Side-chain recognition of ketosteroid isomerase by an antibody Fv

The target, a bacterial ketosteroid isomerase: MAPERIQSVIAQYFAATRAMDLEAWVACFAENATSYEPAAPAPLQGHTALRQLFLGIAGAFQKVGMTEDHVFVSGNRAAVKFTGRGIGKNGREVIFEGIDVFEINDSGKIQTMWGYWSPADMMAQLQG

The starting Fv: VH: QVQLVQSGAEVKKPGSSVKVSCKASGYNFSSSFISWVRQAPGQGLEYLGIILVTAGLTNYNEKFKGRVTITADKSTSTAYMELSSLRSEDTAVYYCARSDDWLFFGDDILDVWGQGTMVTVSS VL: DVVMTQSPLSLPVTLGQPASISCRSSQSLVNWFGDNLLYWFQQRPGQSPRRLIYKASDRDSGVPDRFSGSGSGTDFTLKISRVEAEDVGVYYCMQAFHAPYTFGQGTKLEIK

Predicted structure:
């Protein structure tokens, strides 16, 4: 798969987070996608689970989004260093960083994602 | 006093739709979640879905995807659940319930319930 | 979907005696903070469900201290130390960690 296609999928994913656009975000994933999130003890399977994760994060913030600082593509996979920024319901500002690793299938959808970031660090900033 | 007050009982024919309302008072409705749960006569509880009121974002139980629509009107502090293509097995009491919490903290998940709305589907 | 299995489904109890209801989850319910997203509800005859216990072991305001919840991961228990007449009804466990939220089948508590 051409690296430009992979980079475009990654750009769409992160743009959807900044717009807080659930439908655009979920649409980046294959319907049978798996996401390994540090906030969950089990993998998230399929769109229903992914929507619930998005709702949980969106509910904590007035505004939140992530920026893809560096994108590294190899084959059908990408590793992305990102920065997340948000304003909590209580007006507190947060900044968090992490790495997301993506596997893109032949249809140009995210088939598997692995998230590496600290939900505890983000939550400590929201709580003060 | 936090309250959820639902619309009255409905009798519907198979193939039609029903829309149940849930009016909230006594708290900040706009920043909360509203969930819908049903209970067929003599049966247990079944989750239908949830809405994040401020953004209108929804997540439905896959069993009902394509037939259930959950909406909210912030100006009237009212959530709605619409179920289409009704069948006799959709006869149930439909409840709304709120969550005023982040899904990860868990303190306020389904902590206040409406009185329920009986929906009867019969020919 | 996460399957929640309650036992027993029917629980006849003599007034003043203890009662115990088991709830098993097909998946772990432990969140990042170490909390179990497991909830207990009571439904008295003709009424809406009422939340009794949140996060496996925390009693809601106004719930008598004869009610207690325990357990972790996949195995949870609701206990009533001394059953009273007002405790008649159906008890449900629910998980709220994995979408969609799912309930156990219910346990009908009756006075012998």
């Amino acid at each position: 798969m051409a690296p430009e296609r992979i980079q475009s999928v990654i750009a769409q994913y992160f743009a959807a987070t900044r717009a807080m656009d659930l439908e655009a975000w979920v649409a980046c994933f294959a319907e049978n996608a798996t996401s390994y999130e540090p906030a969950a003890p089990a993998p998230l399977q399929g769109h229903t689970a992914l929507r619930q994760l998005f709702l949980g994060i969106a509910g904590a913030f007035q505004k939140v989004g992530m920026t893809e600082d560096h994108v590294f593509v190899s084959g059908n996979r990408a590793a992305v260093k990102f920065t997340g920024r948000g304003i909590g319901k209580n007006g507190r500002e947060v900044i968090f960083e992490g790495i997301d690793v993506f596997e893109i299938n032949d249809s140009g959808k995210i088939q598997t994602m692995w998230g590496y970031w600290s939900p505890a660090d983000m939550m400590a900033q929201l709580q003060g | 006093q936090v309250q959820l007050v639902q619309s009255g009982a409905e009798v519907k024919k198979p193939g039609s739709s029903v829309k149940v309302s849930c009016k909230a008072s006594g708290y900040n409705f706009s920043s909360s979640f509203i969930s819908w749960v049903r209970q067929a006569p003599g049966q247990g509880l079944e989750y239908l879905g949830i809405i994040l009121v401020t953004a209108g974002l929804t997540n439905y139980n896959e069993k009902f995807k394509g037939r259930v629509t959950i909406t909210a009107d912030k100006s009237t502090s009212t959530a709605y659940m619409e179920l289409s293509s009704l069948r006799s097995e959709d006869t149930a009491v439909y409840y709304c319930a709120r969550s005023d919490d982040w899904l990860f903290f868990g303190d306020d998940i389904l902590d206040v319930w409406g009185q329920g709305t009986m929906v009867t589907v019969s020919s | 979907d996460v399957v929640m299995t309650q036992s027993p489904l029917s629980l006849p109890v003599t007034l003043g005696q203890p009662a115990s209801i088991s709830c098993r989850s097909s998946q772990s319910l432990v969140n990042w903070f170490g909390d179990n997203l497991l909830y207990w509800f009571q439904q008295r005859p003709g009424q809406s469900p009422r939340r009794l216990i949140y996060k496996a072991s925390d009693r809601d305001s106004g719930v008598p201290d004869r009610f207690s919840g325990s357990g972790s991961g996949t195995d949870f228990t609701l206990k009533i130390s001394r059953v009273e007449a007002e405790d008649v009804g159906v008890y449900y466990c629910m998980q709220a960690f994995h979408a969609p939220y799912t309930f156990g089948q219910g346990t009908k508590l009756e006075i012998k």

Antibody residues carry the prefix H: or L: for the heavy or light chain, and target residues carry none. Numbering is sequential along each chain and follows no antibody scheme.

The site centres on the largely helical stretch from T48 to G59. Around it lie L22, the loop from P38 to P41, the loop residue K89 and a helical surface from P119 to Q127. All structures and outcomes here are predictions from a structural model, unverified by experiment. Each round alters the best design so far, the incumbent, and is judged against it.

1. H:L57V shortens a CDR-H2 leucine that rests against L22, F54 and L55. The predicted outcome is a large loss of binding, and the starting design stays. The variant cannot be placed reliably on the target, so its contacts are unknown. Valine is hydrophobic too, but it branches close to the backbone and probably lacks the reach for this patch.

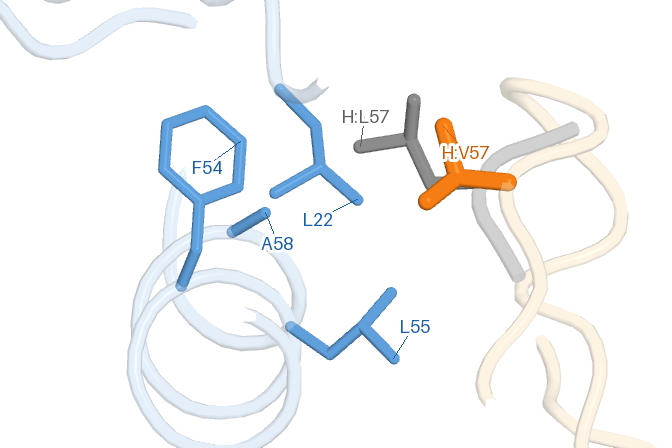
H:L57V is shown with L22, F54, L55 and A58, the old side chain in gray, the new in orange and the target residues in blue. Only one of the repeated predictions is pictured each time, with dashes for its possible hydrogen bonds; the text counts only contacts that most of the models share.

2. H:T54K in CDR-H2 and L:D58N in CDR-L2 replace residues with no lasting target contact. In this variant, predicted recognition is better, and both swaps are carried forward. H:K54 hydrogen-bonds to the backbone of A58 and F61, while L:N58 remains unengaged. Elsewhere, H:D100 gains a salt bridge to K89. Lysine's ability to reach backbone carbonyls is a plausible cause, though neither swap is tested alone.

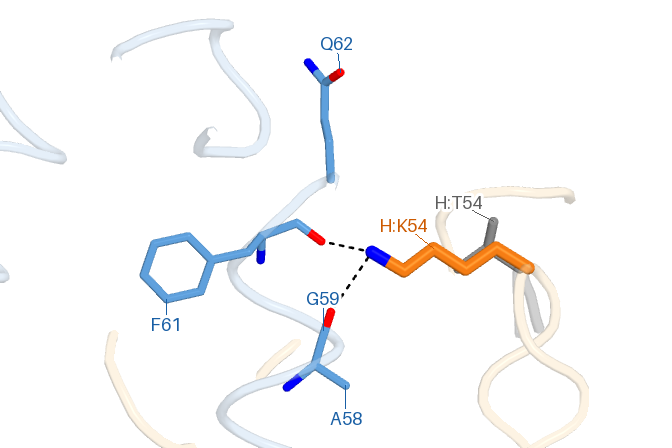
H:T54K is shown with A58, G59, F61 and Q62.

3. H:W102Q replaces a CDR-H3 tryptophan that now lies against Q52, L55 and G56, and L:F97L replaces a CDR-L3 ring touching A40 and P41. Relative to the incumbent, the pair makes the modelled interaction stronger, and both are kept. H:Q102 meets A60, L:L97 retains P41, and L:Y101 gains a hydrogen bond to Q52. K89 loses its salt bridge to H:D100 and gains a backbone hydrogen bond with H:D101. Less bulk may let the loops settle, but the credit cannot be divided.

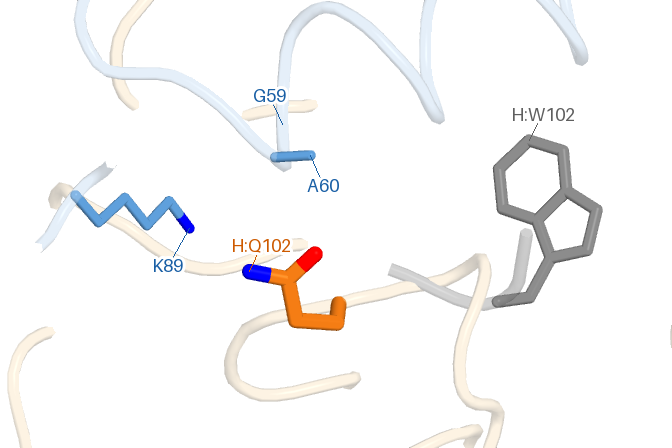
H:W102Q is shown with G59, A60 and K89, the old binder laid onto the new pose.

4. H:F33V shrinks a CDR-H1 ring that grazes L55 and G59, while H:L52F enlarges a CDR-H2 leucine seated on A58 and G59. With these swaps, the modelled complex seems far more loosely bound, and neither is kept. No dependable pose emerges. Alanine and glycine allow a close approach to the helix, so a ring at H:52 may crowd it, or valine at H:33 may leave a gap.

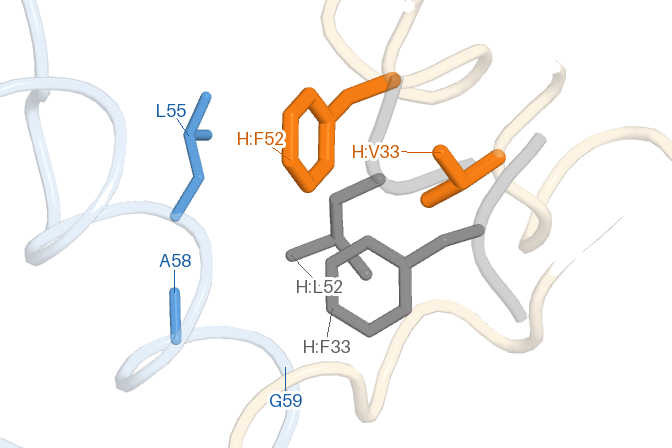
H:L52F and H:F33V are shown with L55, A58 and G59.

5. L:W32D puts an acid in place of a CDR-L1 tryptophan that covers A39, P119, A120 and M123 and hydrogen-bonds to the A39 backbone. The variant is one to drop, as it is predicted to bind worse. Aspartate touches A39 and bonds to the A40 backbone, but no longer reaches the helix. A polar bond apparently cannot repay the lost nonpolar cover.

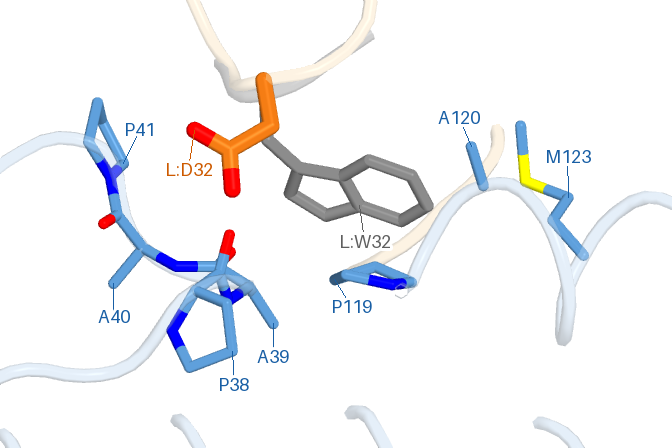
L:W32D is shown with the P38 to P41 loop, P119, A120 and M123.

6. H:N59S trims a CDR-H2 asparagine that leans on R51 and hydrogen-bonds to Q52 and the T48 backbone. In the model, the swap renders the binder far less sticky toward the target, and it is discarded. Serine only brushes T48, R51, Q52 and L55, and neighbouring H:T58 loses its backbone hydrogen bond to R51. The amide probably organizes a polar network that a short hydroxyl cannot span.

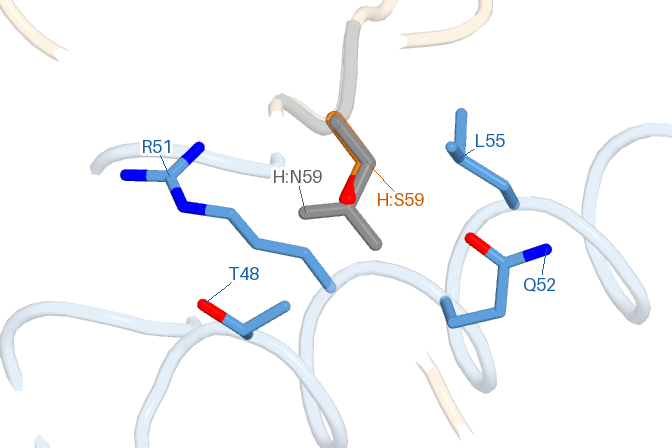
H:N59S is shown with T48, R51, Q52 and L55.

7. L:W32L changes the tryptophan that bridges A39 and the P119 helix, and L:Y101S removes the CDR-L3 tyrosine bonded to Q52. The computed outcome is no real change in binding, so the incumbent stands. Leucine holds A39 and P119, serine makes no steady contact, and H:L103 picks up Q52 and L53. Set beside round 5, this suggests that nonpolar character matters more at L:32 than the indole itself, although the second swap clouds the comparison.

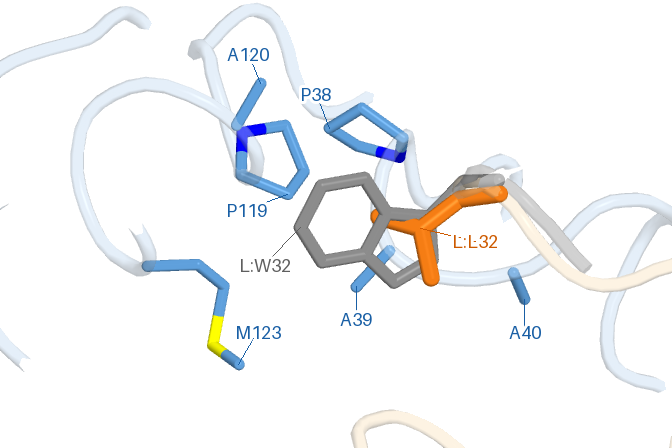
L:W32L is shown with P38, A39, A40, P119, A120 and M123.

8. H:F104N exchanges a CDR-H3 ring lodged among L53, G56, I57 and M123 for a small amide. In this variant, predicted recognition is poorer, and phenylalanine stays. Asparagine merely skims G56, and the links from H:D101 to K89 and from L:Y101 to Q52 disappear. The ring likely fills a hydrophobic space between the helices for which asparagine is too small and polar.

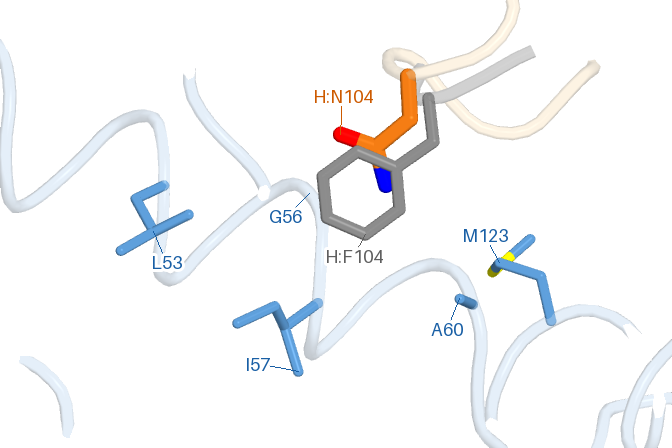
H:F104N is shown with L53, G56, I57, A60 and M123.

9. L:L97Y puts an aromatic ring where leucine touches P41. Relative to the incumbent, it makes the predicted interaction weaker and is set aside. Tyrosine reaches both P41 and A42, while H:F105 loses Q127. The extra bulk may shift the binder unfavorably, but the local contacts alone do not explain the loss.

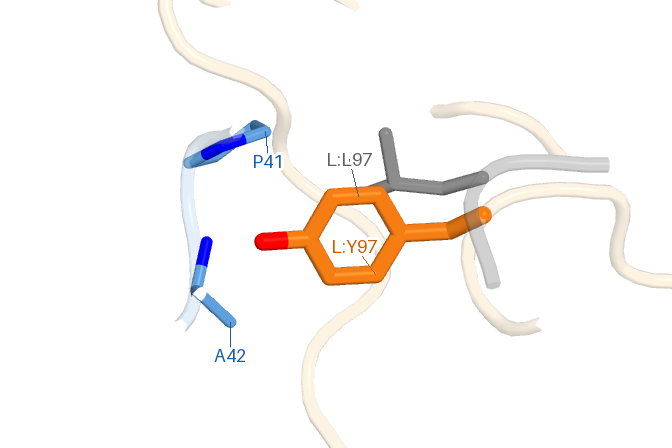
L:L97Y is shown with P41 and A42.

10. H:L57E brings a charge to the position facing L22, F54 and L55, and L:Y101S again removes the tyrosine bonded to Q52. With both, the modelled complex seems more loosely bound, and the incumbent remains. Glutamate touches L22 and bonds to its backbone, but gives up F54 and L55 and sits near the like charge of D21. L:S101 is unengaged. Since L:Y101S is tolerated in the pairing of round 7, repulsion and lost packing at H:57 are the likelier causes.

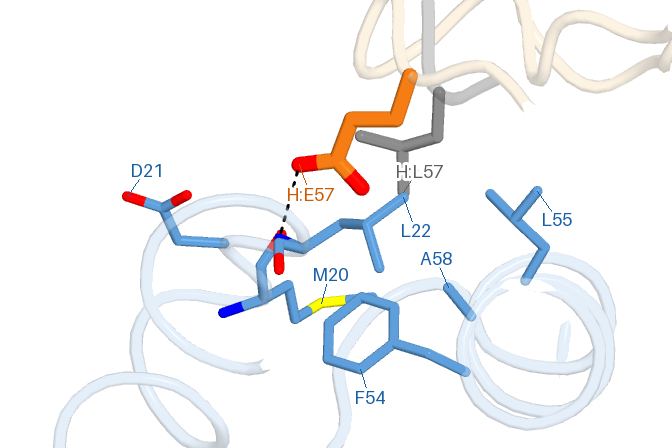
H:L57E is shown with M20, D21, L22, F54, L55 and A58.

11. H:F105S removes a CDR-H3 ring lying on M123 and Q127, and L:L97A cuts back the leucine on P41. The variant brings no gain and no loss in predicted binding, and is not adopted. Neither small residue keeps a steady hold on the target, which suggests that these contacts contribute little in this design.

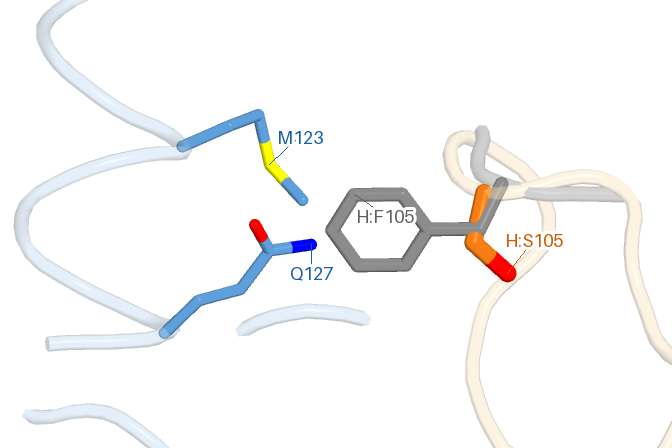
H:F105S is shown with M123 and Q127.

12. H:Q102I replaces the glutamine touching A60 with a branched hydrocarbon. In the model, this renders the binder far stickier toward the target, and the variant becomes the incumbent. Isoleucine settles on L55 and G56, and H:L103 gains L53. H:D100 takes over from H:D101 the salt bridge and backbone hydrogen bond to K89. A compact nonpolar group seems to suit this helix face, where glycine leaves room beside a leucine, better than a polar amide or, less directly shown, a bulky indole.

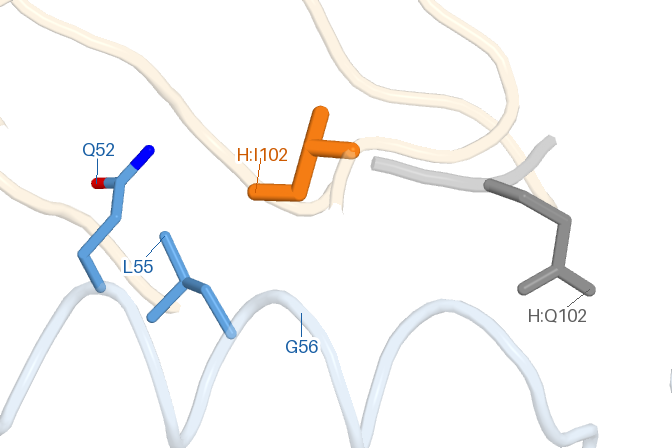
H:Q102I is shown with Q52, L55 and G56, the old binder laid onto the new pose.

13. L:F33A removes a CDR-L1 ring that contacts M123. The predicted outcome is essentially unchanged binding, and the incumbent is retained. Alanine has no lasting contact with the target. The ring may be redundant because H:F104, H:F105 and L:W32 also cover M123.

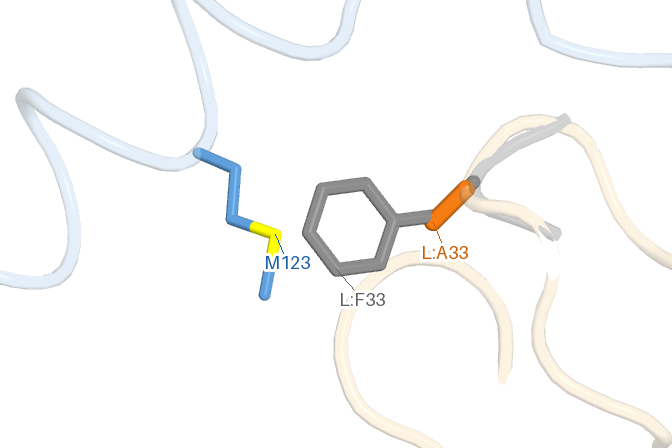
L:F33A is shown with M123.

14. H:F105T and L:L97S put small hydroxyl side chains in place of the ring on M123 and Q127 and the leucine on P41. In this variant, computed recognition is poorer, and both are dropped. Threonine grazes M123, serine grazes P41, and L:Y101 loses its bond to Q52. The contacts do not clearly explain the contrast with round 11, since both the substitutes and the residue at H:102 differ.

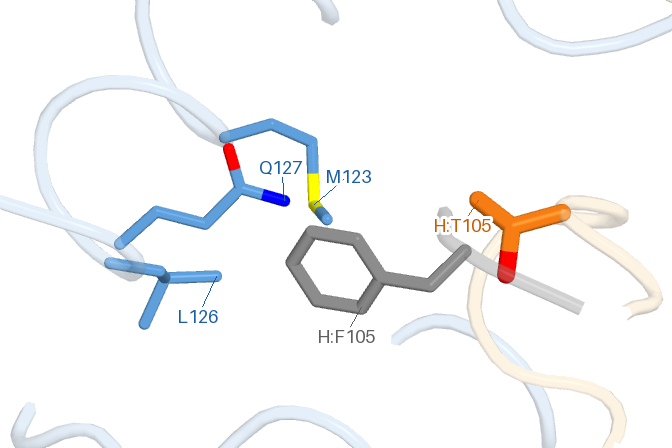
H:F105T is shown with M123, L126 and Q127.

The best design is that of round 12, which is predicted to bind far better than the start. It differs from the start by H:T54K, H:W102I, L:D58N and L:F97L.

Its sequence: VH: QVQLVQSGAEVKKPGSSVKVSCKASGYNFSSSFISWVRQAPGQGLEYLGIILVKAGLTNYNEKFKGRVTITADKSTSTAYMELSSLRSEDTAVYYCARSDDILFFGDDILDVWGQGTMVTVSS VL: DVVMTQSPLSLPVTLGQPASISCRSSQSLVNWFGDNLLYWFQQRPGQSPRRLIYKASNRDSGVPDRFSGSGSGTDFTLKISRVEAEDVGVYYCMQALHAPYTFGQGTKLEIK

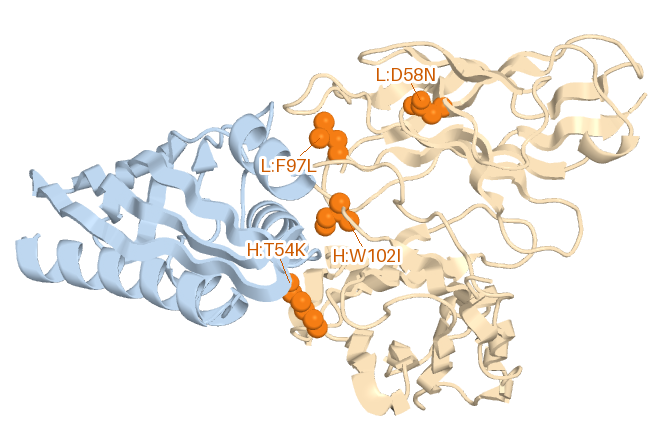
The whole final complex is shown with the target in pale blue, the binder in pale orange and the side chains that differ from the start as orange spheres.

The predictions favor a binder whose heavy chain fits closely around the central helix. They call for leucine at H:57 against L22, F54 and L55, a compact hydrophobe such as isoleucine at H:102 against L55 and G56, and a large nonpolar ring at H:104. In the final pose that ring meets A60, M122, M123 and L126, while H:L103 covers L53 and I57. H:F33 and H:L52 are best left as a pair beside G59.

Among polar contacts, the predictions most clearly favor asparagine at H:59, bonded to T48, R51 and Q52. Lysine at H:54 and an acidic partner for K89 accompany the best design, though neither is tested alone. On the light chain, L:32 appears to need a sizeable nonpolar side chain, whereas the ring at L:33 is dispensable. H:105 and L:97 tolerate trimming in one setting but not in another.

The predictions disfavor a shorter side chain at H:57 or H:59, an acid near D21 or at L:32, a small polar residue at H:104, and tyrosine at L:97.